# Sequence edits in a nanobody modelled against a DUF3489 protein

The target is a DUF3489 domain-containing protein from Comamonadaceae.

Target sequence: MVKRVKPAPAQTPEITTTKQSQLITLLRSAAGASMEQMMALTGWQPHTVRGMLSGSLRKRLGLDVQCQRVDGVHLYRIVEAAAA

Starting nanobody, numbered sequentially: QVQLQESGGGLVQAGGSLRLSCAASGTSSSIRYAGWYRQAPGKERELVAGILSNGGTNYADSVKSRFTISRDNAKNTVYLQMNSLKPEDTAVYYCAAIDEANPRPVYWGQGTQVTVSS

Predicted starting complex, target first:
């Protein structure tokens, strides 16, 4: 267990990423994301965002995307599983 | 409450360049995501470019290779360098941002006009 860490963030080059990858990055943060934020990041309509969450993230990738209502807003977050 | 202020718009000849700036104030946290959007008269607002805090970028096909999004975390500012401008790039350009502290709203600027004359 020597060097398995990701590249250092201090020198991140400009790398074009997919909208799916960017959405996952947003959802993995402690703050999570609202539908409005996911729509802004992707440029997608709500139905398309929901399809990505359920079809791609949850079903295909097996990510634990949880939704919690906080102060009248649905917040989405990827919960990191302790173990499979 | 976060406020975004766009600047750098104006009138420019086709083939010219402009650099847009979007300065965030009213928060002590970093911006998790920032994007530039544009809306031409009679058109829907479209995503032009976006950047995550990890440096990942995304561009609309129509601006790829001509526009570059970047950020300066020390100034809490996001930039859009626009090169080889075309009359079709004429629009009001809006900055949008998501801060790290508040996951609910998307913050929007008031917009800055970019006009490209032929």
């Amino acid at each position: 267990m020597v060097k398995r860490v990701k590249p250092a963030p201090a020198q991140t080059p400009e790398i074009t990423t997919t909208k799916q990858s960017q959405l996952i990055t947003l959802l993995r943060s402690a703050a999570g994301a609202s539908m409005e934020q996911m729509m802004a990041l992707t440029g997608w309509q709500p139905h398309t965002v929901r399809g990505m969450l359920s079809g791609s993230l949850r079903k295909r990738l097996g990510l634990d995307v949880q939704c919690q209502r906080v102060d009248g807003v649905h917040l989405y977050r990827i919960v990191e599983a302790a173990a499979a | 409450q976060v406020q975004l202020q766009e600047s750098g718009g104006g009138l420019v000849q086709a083939g010219g360049s402009l650099r847009l700036s979007c300065a965030a104030s009213g928060t002590s946290s970093s911006i998790r995501y920032a994007g530039w959007y544009r809306q031409a008269p009679g058109k829907e607002r479209e995503l032009v470019a976006g950047i995550l805090s990890n440096g990942g970028t995304n561009y609309a096909d129509s601006v790829k290779s001509r526009f570059t999004i970047s950020r300066d975390n020390a100034k809490n500012t996001v930039y859009l360098q626009m090169n080889s401008l075309k009359p079709e790039d004429t629009a009001v350009y809006y900055c949008a941002a998501i801060d790290e502290a508040n996951p609910r709203p998307v913050y929007w600027g008031q917009g800055t006009q970019v006009t490209v004359s032929s």

All structures and binding outcomes described here come from computation rather than measurement.

## Y33H and G56L

In the nanobody, CDR1 residue Tyr33 rests against target Leu41, while CDR2 residue Gly56 grazes target Ile15, Thr17 and Gln22. With histidine and leucine in their places, the variant scores below the starting design. It has no reliable pose, perhaps because histidine covers Leu41 less well or leucine crowds CDR2.

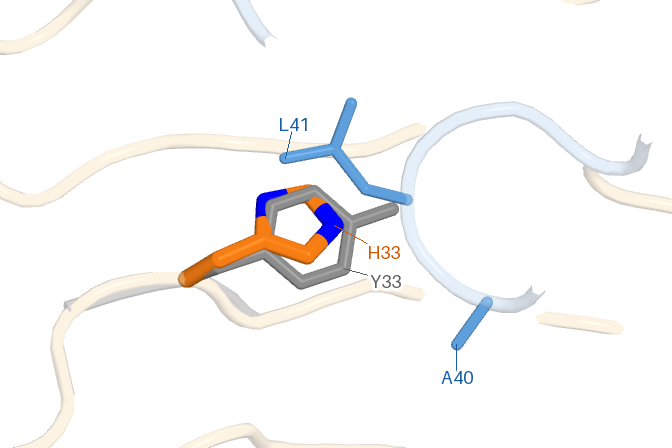
Y33H overlaid on the earlier pose near Ala40 and Leu41, with the old side chain gray, the new one orange and target residues blue. Here and below, any dashes link polar atoms that lie close in one sampled model; the text goes by what most predictions agree on, which may be fewer bonds.

## G56S and I98G

Serine replaces Gly56, and glycine replaces CDR3 residue Ile98, which lies against target Leu26 and Gln37. The predicted loss is large, and no dependable pose emerges. Removing the isoleucine side chain may leave a hydrophobic gap, although the serine could also contribute.

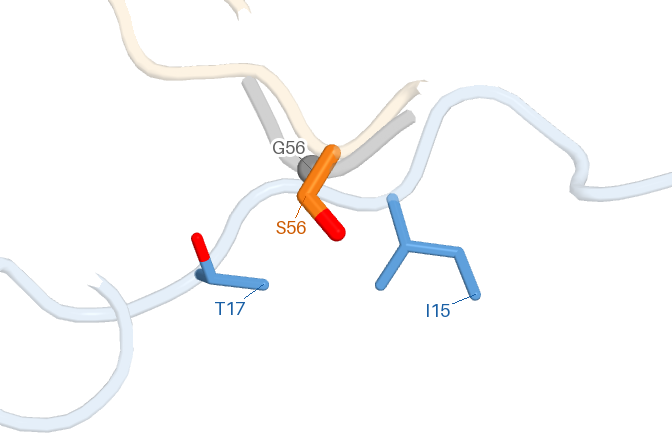
G56S overlaid on the earlier pose near target Ile15 and Thr17.

## R104K and P105D

These CDR3 residues hydrogen-bond through their backbones, Arg104 to target Ser34 and Pro105 to target Gln37; Arg104 also touches target Val73. The variant is predicted to bind more tightly and becomes the current lead. Lys104 and Asp105 preserve those interactions, though the aspartate sits near the like charge of target Glu36. The contacts do not explain the gain.

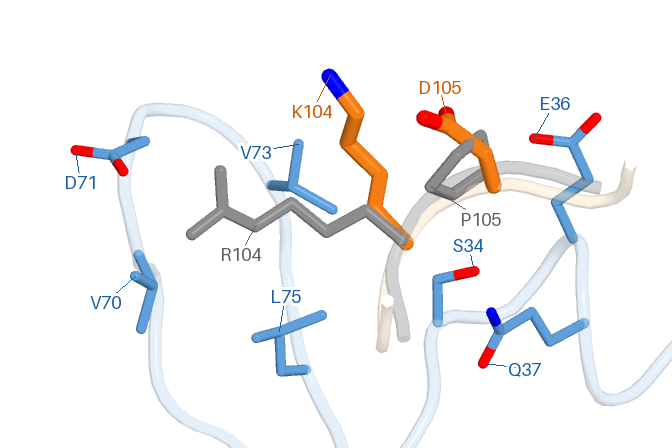
R104K and P105D with target Ser34, Glu36, Gln37 and Val73.

## S28D and I98F

Ser28 in CDR1 has no lasting target contact, and Ile98 now rests on target Gln37. The variant scores level with the current lead, which is retained. Asp28 makes no steady contact either, while Phe98 reaches both Leu26 and Gln37. Binder Tyr33 gains packing and a hydrogen bond at target Ala40, but binder Pro103 loses its contacts with target Ala31 and Ser34, so the changes may cancel.

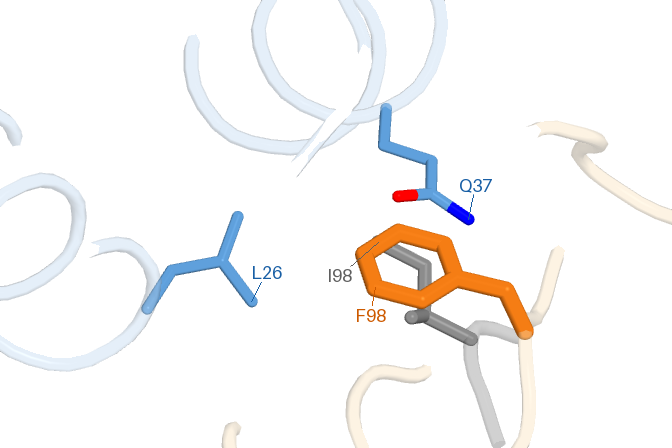
I98F beside target Leu26 and Gln37.

## R32L and N58L

Arg32 in CDR1 lies against target Leu26 and hydrogen-bonds to its backbone and to target Ser29. Asn58 in CDR2 touches target Lys19. The predicted effect is positive, and both leucines are carried forward. Leu32 only brushes the arginine's partners, whereas Leu58 spreads across target Thr18, Lys19 and Gln22. Covering the nonpolar parts of these polar residues plausibly helps, but neither edit is tested alone.

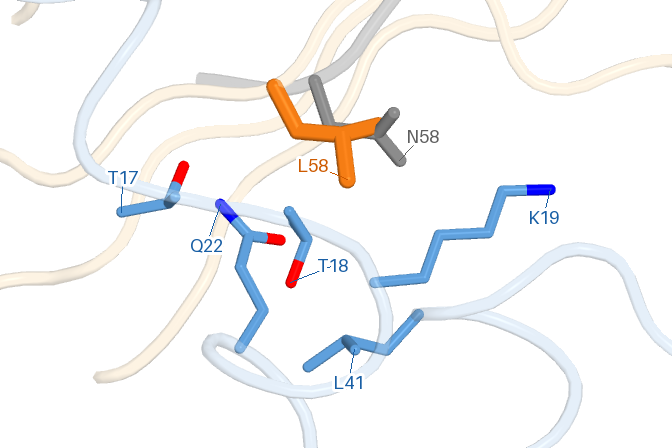
N58L among target Thr18, Lys19 and Gln22.

## S30P and I98F

Proline replaces Ser30, a CDR1 residue without steady target contact, and phenylalanine again replaces Ile98, here touching target Leu26 and Gln37. The variant is predicted to bind more weakly. Phe98 keeps both partners and Pro30 gains none, but binder Lys104 loses its backbone bond to target Ser34. Since the earlier Phe98 variant showed no net change, the proline may be responsible, though the backgrounds differ.

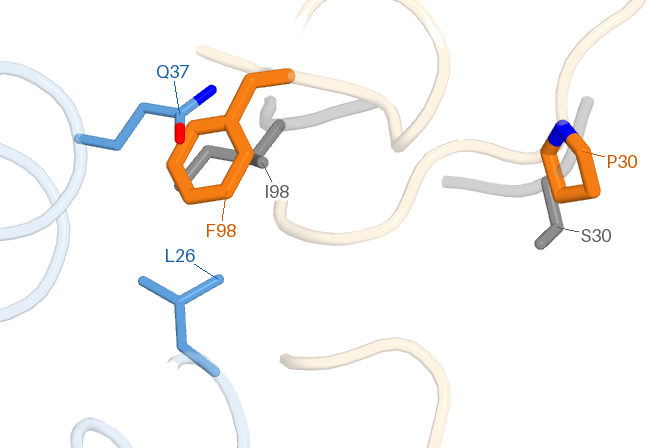
I98F and S30P, with target Leu26 and Gln37.

## P103S and D105V

Pro103 in CDR3 nestles against target Ala31 and Leu75 and forms backbone hydrogen bonds with target Ser34 and Gln37. Asp105 also bonds to Gln37, near target Glu36. This variant scores far below the current lead. Yet Ser103 keeps the proline's contacts and adds a bond to the Ala31 backbone, while Val105 retains its bond and removes the like charge. The contacts offer no explanation; lost proline rigidity is one possibility.

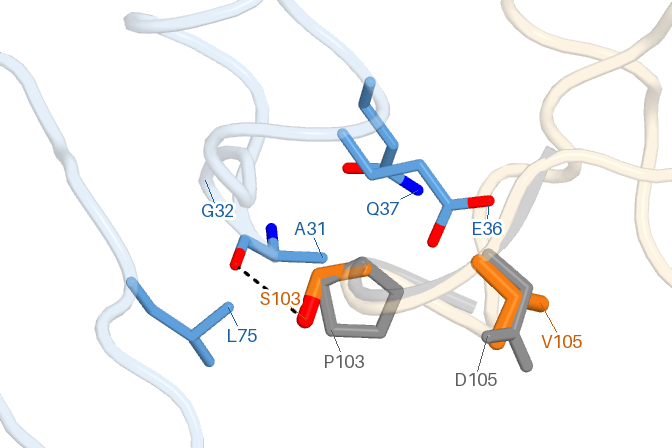
P103S and D105V with target Ala31, Glu36, Gln37 and Leu75.

## P103D and K104A

Aspartate replaces Pro103, with its contacts to target Ala31, Ser34, Gln37 and Leu75. Alanine replaces Lys104, which bonds to Ser34 and touches target Val73. A large predicted loss follows. Asp103 holds no steady contact, and Ala104 keeps the backbone bond but no longer reaches Val73. Binder Asn102 exchanges its Gln37 bond for packing against Ala31. A charge probably suits this nonpolar patch poorly, and the shorter neighbour may add to the cost.

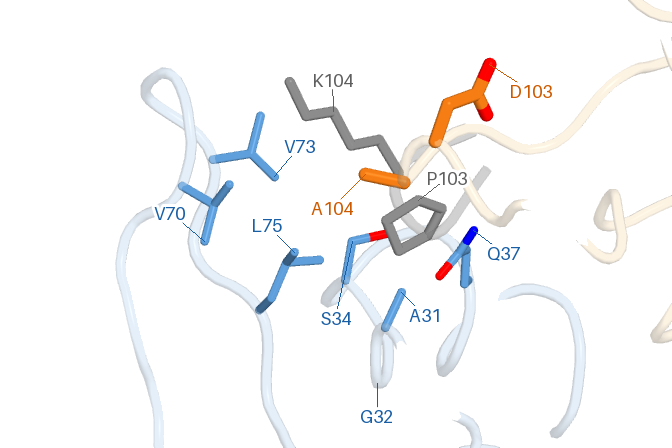
P103D and K104A with target Ala31, Ser34, Gln37, Val73 and Leu75.

## G56I and I98Y

In the current lead, the Gly56 backbone hydrogen-bonds to target Gln22, and Ile98 sits against target Leu26 and Gln37. With isoleucine and tyrosine, respectively, the predicted effect is strongly negative and the pose is uncertain. A branched residue may not accept glycine's backbone shape, and tyrosine's hydroxyl may be awkward to bury.

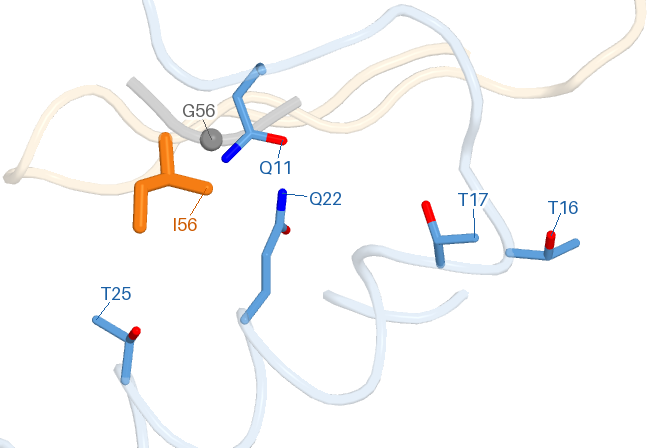
G56I near target Thr16, Thr17, Gln22 and Thr25.

## I98L and N102G

Leucine takes over from Ile98 beside target Leu26 and Gln37, and glycine replaces CDR3 residue Asn102, whose backbone bonds to Gln37. The variant is predicted to bind much more weakly. Leu98 keeps both partners, but Gly102 disengages and binder Pro103 loses target Ala31, Ser34 and Gln37. Binder Lys104 picks up target Gly32, Gln37 and Leu75. The pattern suggests that glycine lets the loop slip.

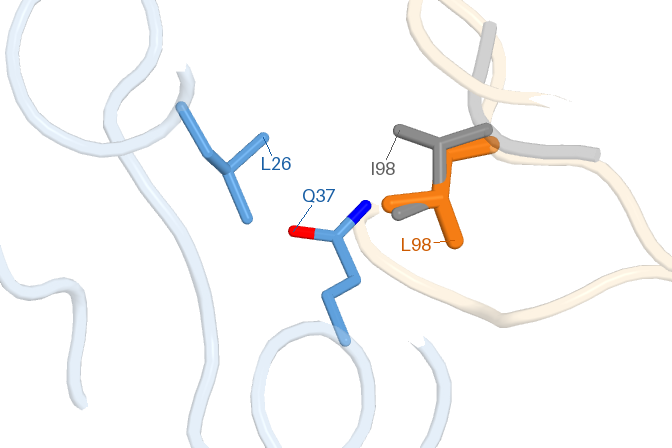
I98L beside target Leu26 and Gln37.

## L52V and G56N

Both edits fall in CDR2, where Leu52 leans on target Gln22 and Thr25 and the Gly56 backbone bonds to Gln22. The result is a large predicted loss, without a trustworthy pose. Valine may be too short to reach the helix, and asparagine may crowd the space that glycine leaves.

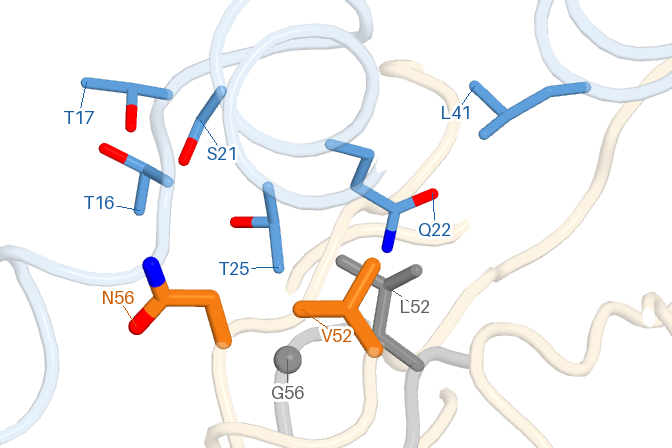
L52V and G56N near target Thr17, Gln22 and Thr25.

## L52Y and I98H

Rings replace Leu52, next to target Gln22 and Thr25, and Ile98, next to target Leu26 and Gln37. The variant scores well below the current lead, and its placement is unresolved. Tyrosine may be too bulky for the first site, and histidine too polar for the second.

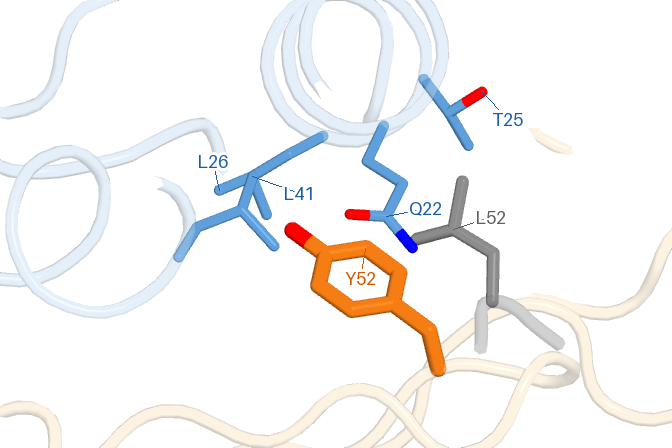
L52Y near target Gln22, Thr25, Leu26 and Leu41.

## L52S and V106K

Serine replaces Leu52 at target Gln22 and Thr25, while lysine replaces CDR3 residue Val106, which touches target Glu36, Gln37 and Ala40. Predicted binding is far weaker, and the model settles on no pose. Lysine might in principle pair with Glu36, but both edits give up hydrophobic packing, which may matter more.

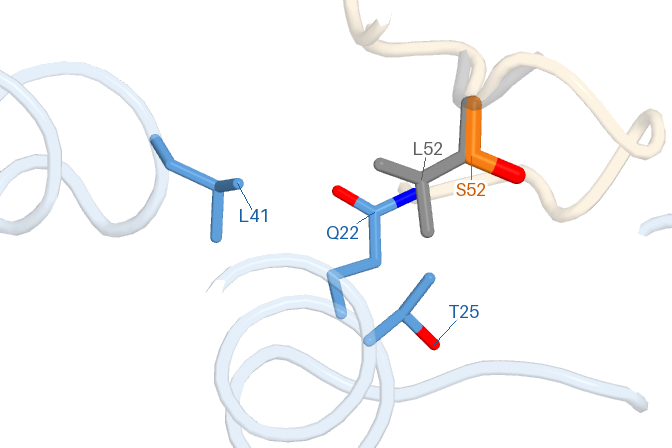
L52S overlaid on the earlier pose near target Gln22, Thr25 and Leu41.

## L58Y and I98R

Leu58 covers target Thr18, Lys19 and Gln22, and Ile98 meets target Leu26 and Gln37. With tyrosine and arginine substituted, the predicted effect is sharply negative and no convincing pose remains. Placing a charge against Leu26 is probably costly, though the tyrosine's share is unknown.

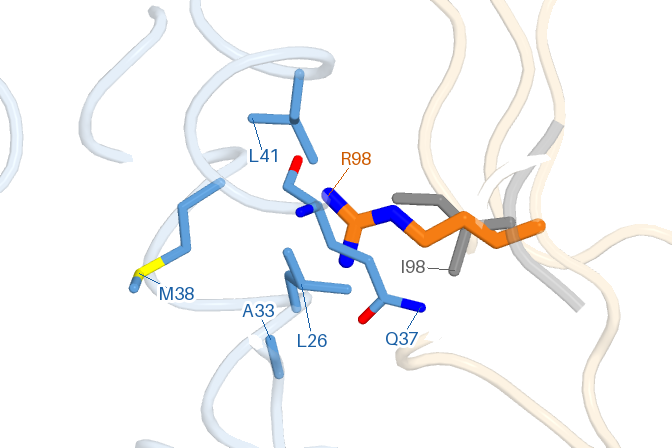
I98R overlaid on the earlier pose near target Leu26, Gln37 and Leu41.

## L32I and D105G

Leu32 skims target Leu26 and Ser29, while Asp105, close to target Glu36, bonds through its backbone to target Gln37. The variant scores below the current lead. Ile32 sits more firmly on Leu26, and Gly105 keeps the bond without the like charge, so the contacts do not account for the loss. Glycine may make CDR3 too flexible.

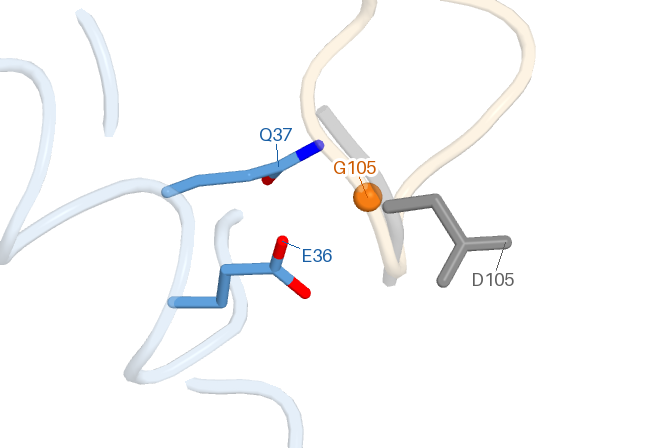
D105G beside target Glu36 and Gln37.

## S53G and T57P

In CDR2, Ser53 has no persistent target contact, and the Thr57 backbone hydrogen-bonds to target Thr17. The variant gives a predicted gain and becomes the current lead. Gly53 makes no steady contact, while Pro57 bonds backbone to backbone with Thr17. Binder Leu52 now reaches target Leu26, binder Leu58 reaches Thr17, and the backbone bond to target Gln22 passes from binder Gly56 to Gly50. Together the edits may seat the loop more closely.

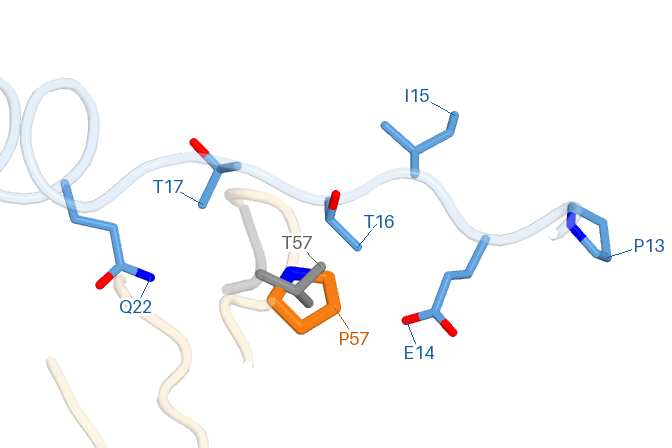
T57P near target Ile15, Thr16, Thr17 and Gln22.

## What the predictions favor against this target

The best design carries R32L, S53G, T57P, N58L, R104K and P105D. It scores far above the starting nanobody, with a confidently modelled interface.

Final sequence: QVQLQESGGGLVQAGGSLRLSCAASGTSSSILYAGWYRQAPGKERELVAGILGNGGPLYADSVKSRFTISRDNAKNTVYLQMNSLKPEDTAVYYCAAIDEANPKDVYWGQGTQVTVSS

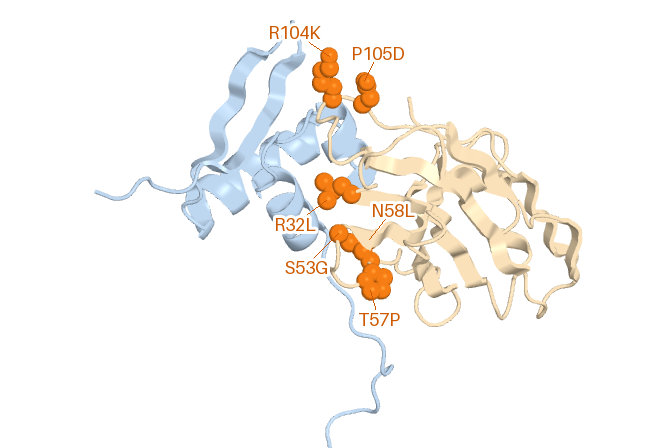
The final complex, with the target pale blue, the binder pale orange and side chains that differ from the start as orange spheres.

Because every variant combines edits, preferences at single positions remain inferences. In CDR2, the predictions favor leucines at 52 and 58 against the target's Thr17 to Leu26 stretch, glycine at 56, and Pro57 paired with Gly53. Binder Tyr33 and framework Tyr37 cover target Leu41 and Ala40, whereas the hydrogen bonds of binder Arg32 appear dispensable.

In CDR3, they favor backbone bonds from residues 102 to 105 to target Ser34 and Gln37, with Pro103 against target Ala31 and Leu75 and a long side chain at 104 reaching target Val73. Hydrophobic Ile98 and Val106 flank target Gln37, and Asp105 is tolerated despite target Glu36.

The edits to avoid are those that accompany predicted losses: replacing Leu52 or Pro103, adding a side chain at 56, placing polar or charged residues at 98 or lysine at 106, and introducing glycine into the contacting part of CDR3.